Side-chain swaps in a nanobody against a helix-turn-helix regulator

The target was a bacterial helix-turn-helix transcriptional regulator.

Target sequence: MKSNISGCSVEEAMRLLGGRWRLLIASYLIDGPRRFNDLRRDMPGISQRSLTLDLRALEEAGLVKRTVYPTAPVKVEYELTPDGERLKPVVEVMKEFGLWVKGKAPD

Starting nanobody binder, numbered sequentially along the chain: QVQLVESGGGLVQAGGSLRLSCAASGFPVSEADLYWYRQAPGKEREWVAAILEPDLTIEYADSVKGRFTISRDNAKNTVYLQMNSLKPEDTAVYYCYVDYDKYYWGQGTQVTVSA

All structures were computed, and the effect of each swap was inferred from those predictions rather than measured.

1. The binder's Asp99→Thr variant was predicted to bind more weakly than the parent sequence, here the starting nanobody. Asp99, in CDR3, had formed salt bridges with target Arg35 and Arg41 and a backbone hydrogen bond with target Asn37. With threonine, the binder could not be placed reliably on the target. A neutral side chain cannot pair ionically with arginine, which probably accounted for the loss, and the swap was dropped.

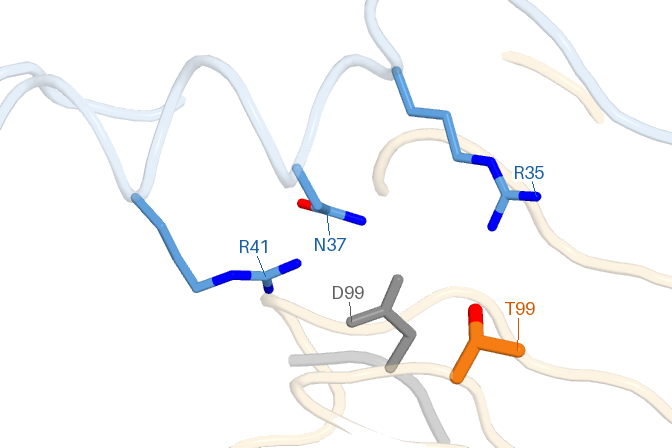
Asp99→Thr, with the old side chain in gray, the new one in orange, and target Arg35, Asn37 and Arg41 in blue. Dashes in these pictures mark polar contacts in a single prediction; the text follows the consensus of the predictions, so the two can differ.

2. Following Asp33→Glu, the target was expected to be bound about as well as by the parent sequence. Asp33, in CDR1, had only grazed target Asn37, whereas the longer glutamate lay against it and reached target Arg35 to form a salt bridge. Binder Glu53 exchanged target Gln48 for Arg66, Val76 and Tyr78, while binder Leu52 lost contact with target Lys75 and Val76. Gains and losses may have cancelled, and the parent sequence was kept.

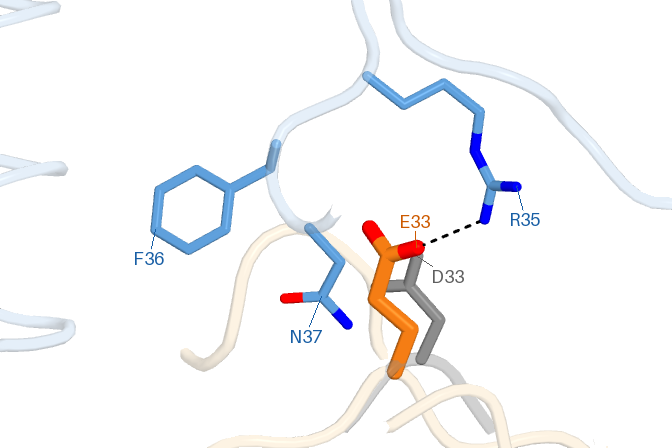
Asp33→Glu beside target Arg35, Phe36 and Asn37.

3. With Tyr103→Asp, the modelled complex stayed about as stable as before. The CDR3 tyrosine's hydrogen bond to target Arg35 disappeared, and aspartate found no lasting partner. Among other shifts, binder Glu53 gained a salt bridge to target Arg66, and binder Asp55 lost one to target Arg56. The tyrosine's bond thus seemed dispensable, but the swap was not adopted.

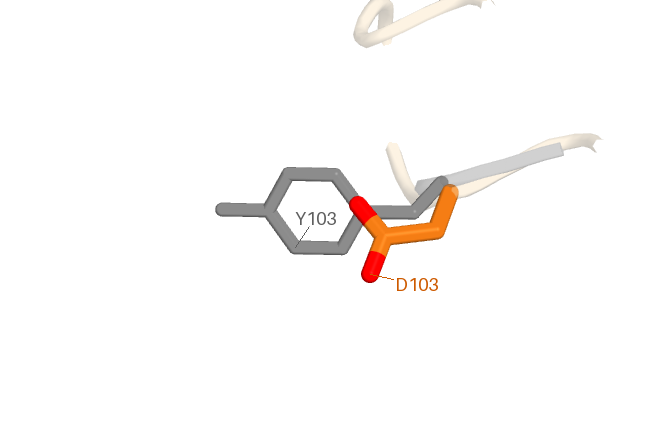
Tyr103→Asp, with the old binder laid onto the new pose and no target residue near enough to draw.

4. The Thr57→Ser variant showed weaker predicted binding than the parent sequence. Thr57, in CDR2, had hydrogen-bonded to target Arg66 and rested against target Val68 and Val76. Serine retains the hydroxyl but lacks the methyl group, and it gave no dependable binding geometry. This suggested that nonpolar contact with the valines mattered alongside the hydrogen bond, and threonine stayed.

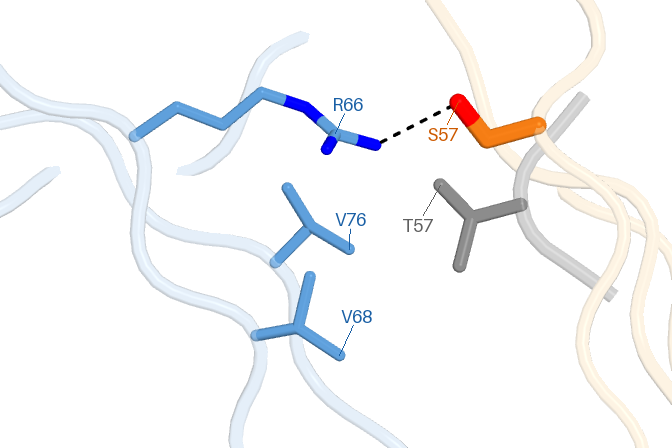
Thr57→Ser with target Arg66, Val68 and Val76.

5. Following Asp33→Thr/Tyr100→Leu, the target was predicted to be bound less well than by the parent sequence. Binder Asp33 had brushed target Asn37, and the backbone of Tyr100, in CDR3, had hydrogen-bonded to target Arg41. The new complex was too uncertain for its contacts to be read. Because a negative charge and an aromatic ring were removed together, the loss could be assigned to neither, and both swaps were discarded.

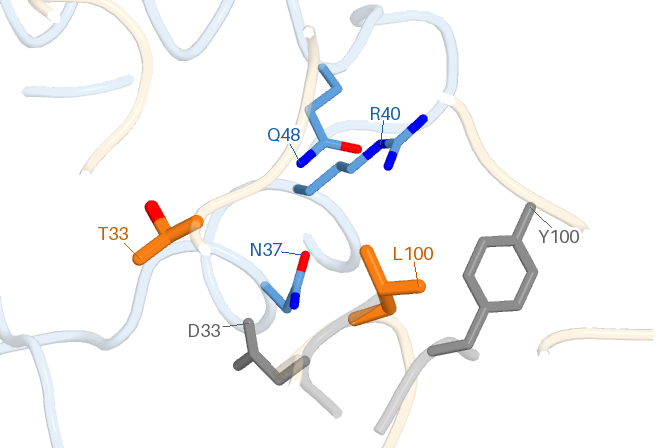
Asp33→Thr/Tyr100→Leu near target Asn37, Arg40 and Gln48.

6. Owing to Thr57→Val/Asp99→Ser, the computed complex weakened, and the design was set aside. No well-defined arrangement emerged. Valine resembles threonine in shape but has no hydroxyl to offer target Arg66, and serine cannot replace the salt bridges to target Arg35 and Arg41. Either could have been responsible, although design 1 had already pointed to a cost for neutralizing binder position 99.

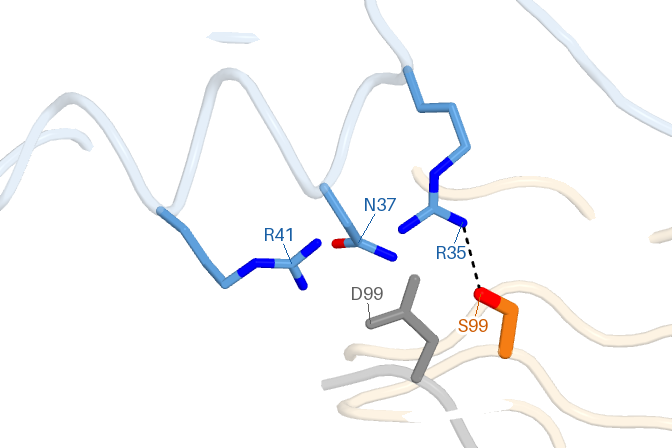
The Asp99→Ser swap with target Arg35, Asn37 and Arg41.

7. The Tyr100→Glu variant was expected to bind more weakly than the parent sequence and was not kept. An acid might have seemed suited to the nearby target Arg40 and Arg41, yet the binder's placement became uncertain. Tyr100 had bonded to target Arg41 through the backbone, which glutamate also has, so that contact did not explain the result. The ring may have helped to shape CDR3.

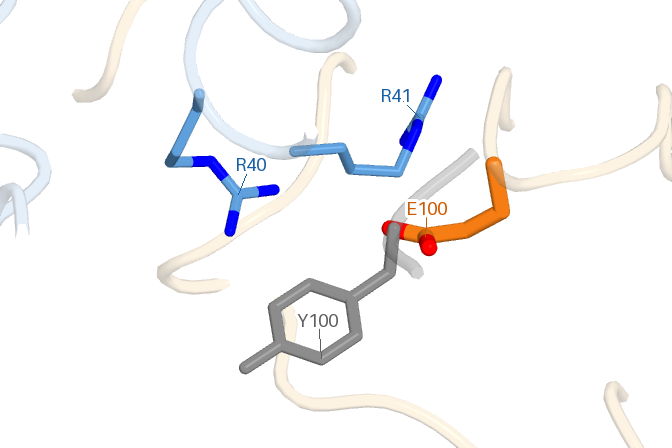
Tyr100→Glu beside target Arg40 and Arg41.

8. Following Leu56→Arg, the target was predicted to be bound better than by the parent sequence. Neither residue at this CDR2 position made a persistent target contact. Elsewhere, binder Asp33 gained a hydrogen bond to target Asn37, while binder Leu52 and Glu53 lost contacts with target Lys75 and Gln48, respectively. These shifts offered no clear explanation for the gain. The design became the parent sequence.

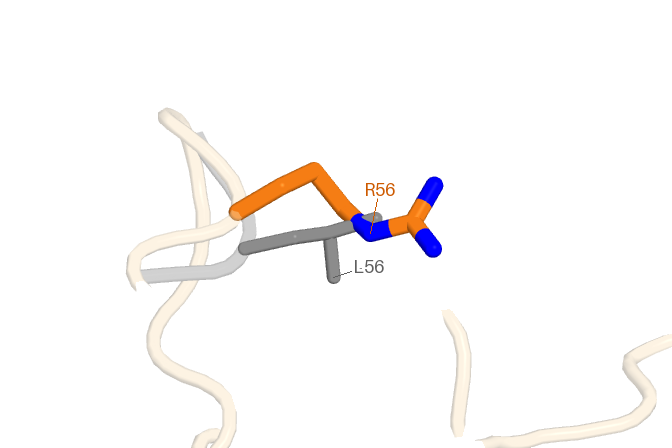
Leu56→Arg, with no target residue close enough to be drawn.

9. With Ser30→Leu, the complex kept roughly its previous predicted strength. Serine and leucine alike only skimmed target Gln48 from CDR1, so the larger nonpolar side chain apparently found little surface to bury. Binder Arg56 acquired a hydrogen bond to target Tyr78 without evident benefit, and Ser30 was retained.

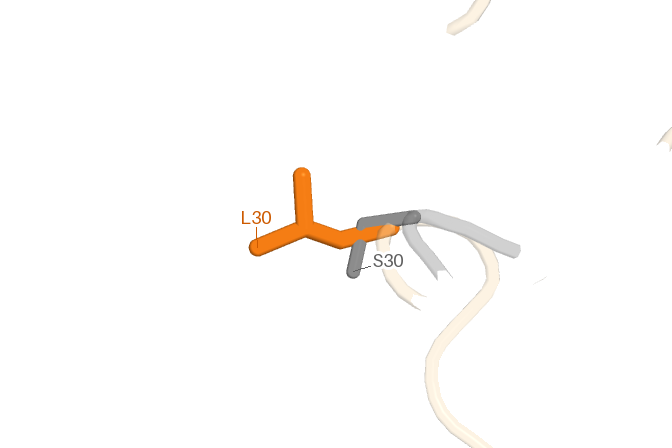
Ser30→Leu, with no target residue within drawing distance.

10. The Asp55→Trp/Thr57→Trp variant showed far weaker predicted binding than the parent sequence and was dropped. In this parent, binder Asp55 had no stable contact, but binder Thr57 still hydrogen-bonded to target Arg66 and lay against target Val76. The variant could not be positioned with confidence. Two bulky indole rings may have crowded CDR2 away from the target's strands, although their effects were not separated.

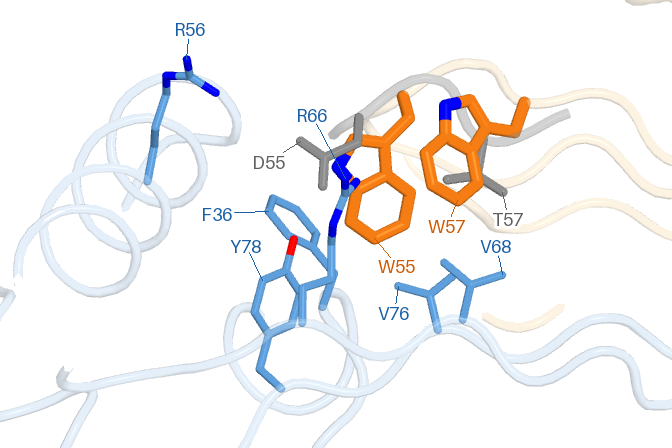
Asp55→Trp/Thr57→Trp with target Phe36, Arg56, Arg66, Val68, Val76 and Tyr78.

11. Following Pro54→Gly, the target was expected to be bound more tightly than by the parent sequence. Glycine, like the proline in this parent, made only glancing contact with target Gln48. However, binder Glu31 gained a hydrogen bond to that residue's backbone, and binder Glu53 and Thr57 settled against target Val76 and Val74, respectively. The bond from binder Asp33 to target Asn37 was lost. Removing proline's backbone constraint plausibly let CDR2 fit more closely, and Gly54 was carried forward with binder Arg56.

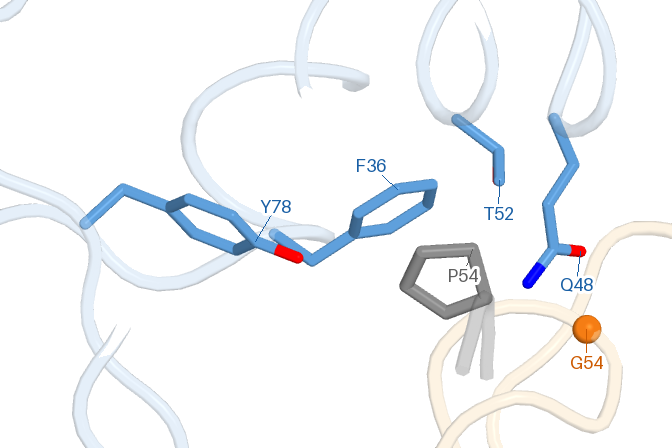
Pro54→Gly near target Phe36, Gln48, Thr52 and Tyr78.

12. Owing to the reversion Arg56→Leu, the modelled complex weakened. In the Gly54 parent, binder Arg56 had formed a salt bridge with target Glu59 and a hydrogen bond with target Tyr78, and had lain against target Arg56 and Arg66 despite their like charge. Leucine scarcely reached target Arg66. Binder Glu31 also lost its bond to target Gln48, although binder Tyr103 regained one to target Arg35. Arginine's favorable contacts seemed to outweigh the repulsion, and it was retained.

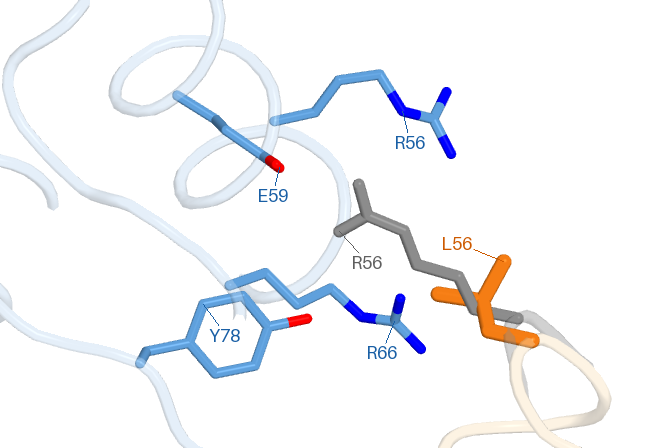
Binder Arg56→Leu with target Arg56, Glu59, Arg66 and Tyr78.

13. The Leu52→Phe/Asp99→Asn variant was predicted to bind much more weakly than the parent sequence. Leu52, in CDR2, had rested on target Val74, while binder Asp99 had contacted target Asn37 and paired with target Arg41. No credible placement remained. Asparagine preserves aspartate's size without its charge, so the result agreed with the earlier losses at position 99, but the larger phenylalanine could also have contributed. Neither swap was kept.

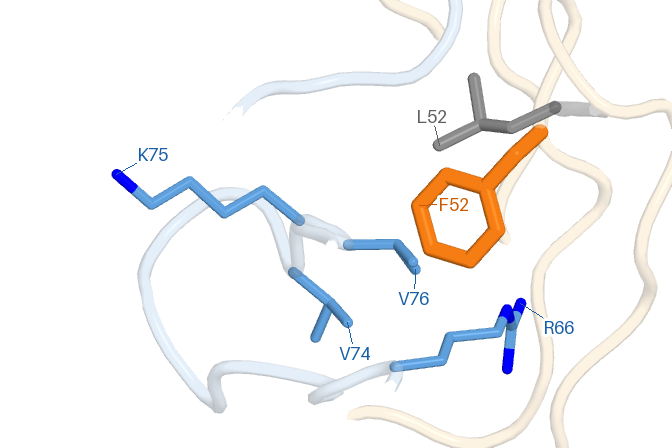
The Leu52→Phe swap beside target Arg66, Val74, Lys75 and Val76.

14. Following Glu53→Val, the target was expected to be bound far less well than by the parent sequence. Glu53, in CDR2, had nestled against target Phe36, Val76 and Tyr78, forming a salt bridge with target Arg66 and a hydrogen bond with that tyrosine. Valine left the binding geometry unresolved. Being short, branched and nonpolar, it presumably lacked both the reach and the carboxylate suited to this site, and glutamate stayed.

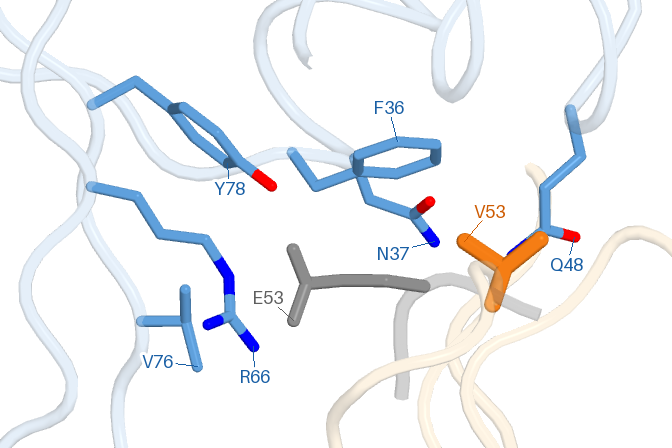
Glu53→Val, laid onto the earlier design's pose, with target Phe36, Asn37, Gln48, Arg66, Val76 and Tyr78.

15. Owing to Leu34→Asn/Arg56→Leu, the computed complex weakened greatly, and the design was discarded. Binder Leu56 only grazed target Thr52 and Arg66, again forfeiting the bonds to target Glu59 and Tyr78. Position 34, in CDR1, had no lasting target contact with either side chain. The loss exceeded that of the reversion alone in design 12, which implicated Asn34 as well. This position usually points into the nanobody core, where a polar amide may have disturbed the fold.

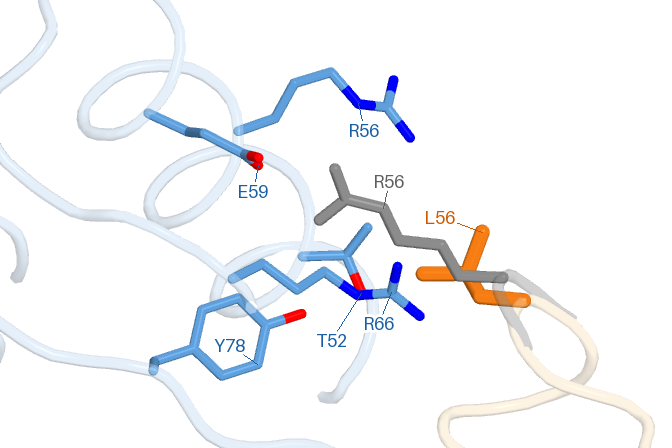
The binder's Arg56→Leu swap with target Thr52, Arg56, Glu59, Arg66 and Tyr78.

16. The Asp99→Asn/Tyr100→Arg variant showed much weaker predicted binding than the parent sequence and was not adopted. Binder Asp99 had paired with target Arg41, while binder Tyr100 had leaned on target Arg40 and made backbone hydrogen bonds to both arginines. The variant had no reliable docking arrangement. Removing an acid and adding a base probably set CDR3 against this positive patch, though each swap's share was unknown.

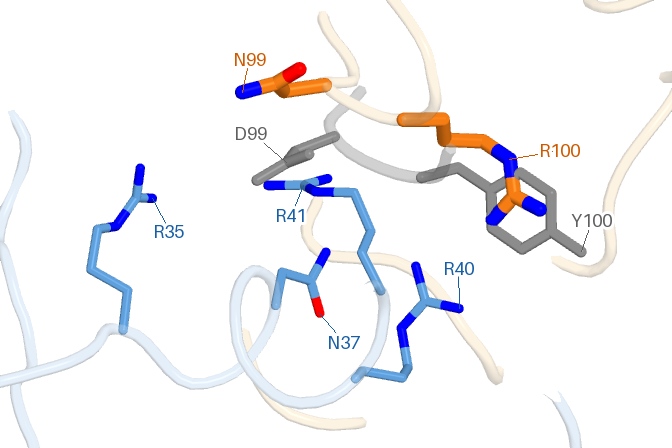
Asp99→Asn/Tyr100→Arg, laid onto the earlier design's pose, with target Arg35, Asn37, Arg40 and Arg41.

17. Following Glu53→Thr, the target was predicted to be bound far more weakly than by the parent sequence, which was kept. As with valine, the binder could not be placed with any certainty. A hydroxyl on a short, branched side chain appeared to be no substitute for a carboxylate long enough to reach target Arg66 and Tyr78.

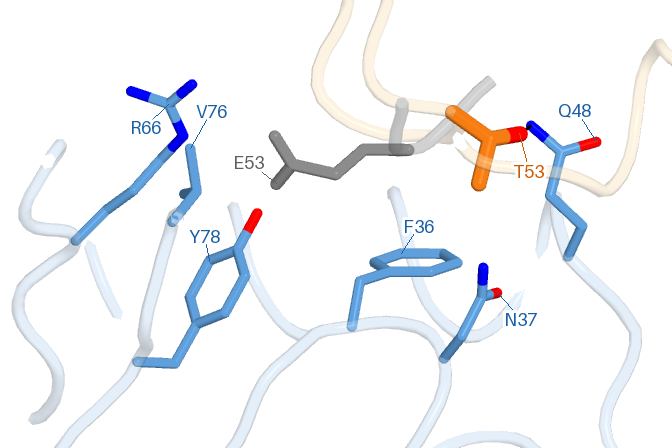
Glu53→Thr with target Phe36, Asn37, Gln48, Arg66, Val76 and Tyr78.

18. Owing to Asp33→Glu/Tyr103→Pro, the modelled complex strengthened, and both swaps were kept. Binder Glu33 lay against target Asn37, which aspartate had only brushed. Binder Pro103 made no persistent contact, where tyrosine had skimmed target Arg35 and Arg41. New backbone hydrogen bonds joined binder Ser30 and Gly54 to target Gln48 and binder Glu53 to target Thr52, while binder Asp99 lost its packing against target Asn37. Asp33→Glu alone had been neutral in the starting sequence, so the gain could have arisen from the proline, the pairing or the changed background.

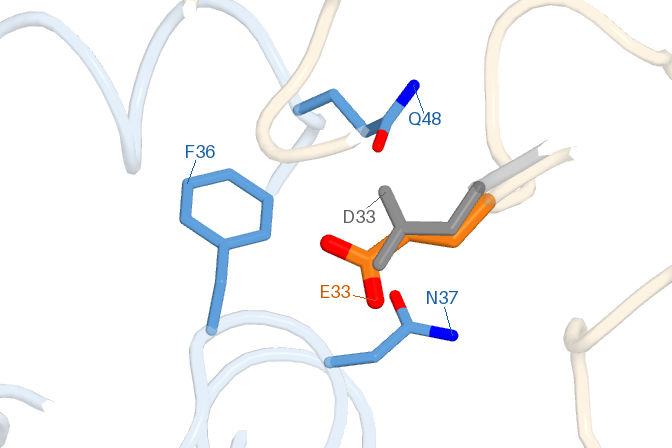
The Asp33→Glu swap near target Phe36, Asn37 and Gln48.

Design 18 was the best overall, differing from the start by Asp33→Glu/Pro54→Gly/Leu56→Arg/Tyr103→Pro. It was predicted to bind far better than the starting nanobody, and its interface was modelled with moderate confidence.

Final sequence: QVQLVESGGGLVQAGGSLRLSCAASGFPVSEAELYWYRQAPGKEREWVAAILEGDRTIEYADSVKGRFTISRDNAKNTVYLQMNSLKPEDTAVYYCYVDYDKPYWGQGTQVTVSA

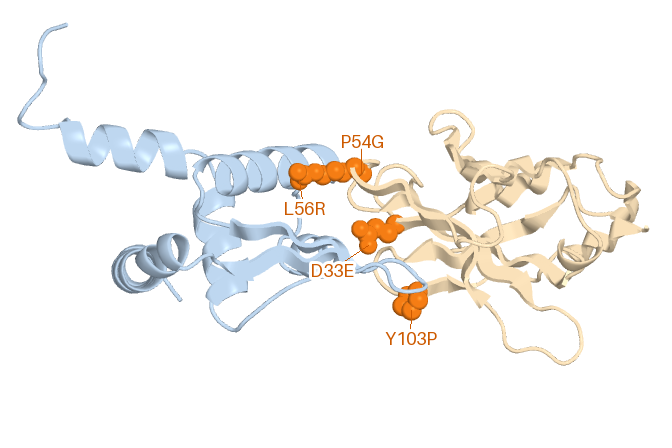
The final complex, with the target in pale blue, the binder in pale orange and side chains that differ from the start as orange spheres.

The predictions favored a binder with acids placed against particular target arginines: Glu53 reaching target Arg66 beside Phe36, Val76 and Tyr78, and Asp99 facing target Arg41. In CDR2 they also favored a flexible glycine at 54, an arginine at 56 able to reach target Glu59, and threonine at 57, which combined a hydrogen bond to target Arg66 with nonpolar packing. Binder Tyr100 was preferred beside target Arg40 and Arg41, and binder Glu33 and Pro103 were favored as a pair.

Binder Tyr35, Trp47 and Leu52 covered the target loop from Ala72 to Val74, and binder Glu31 engaged target Arg40 and Gln48, although none of these was swapped on its own. The predictions argued against neutralizing binder positions 53 or 99, trimming Thr57 to serine, returning position 56 to leucine, or placing glutamate at 100. Less directly, the combined swaps cautioned against tryptophans at binder positions 55 and 57 and a polar residue at 34.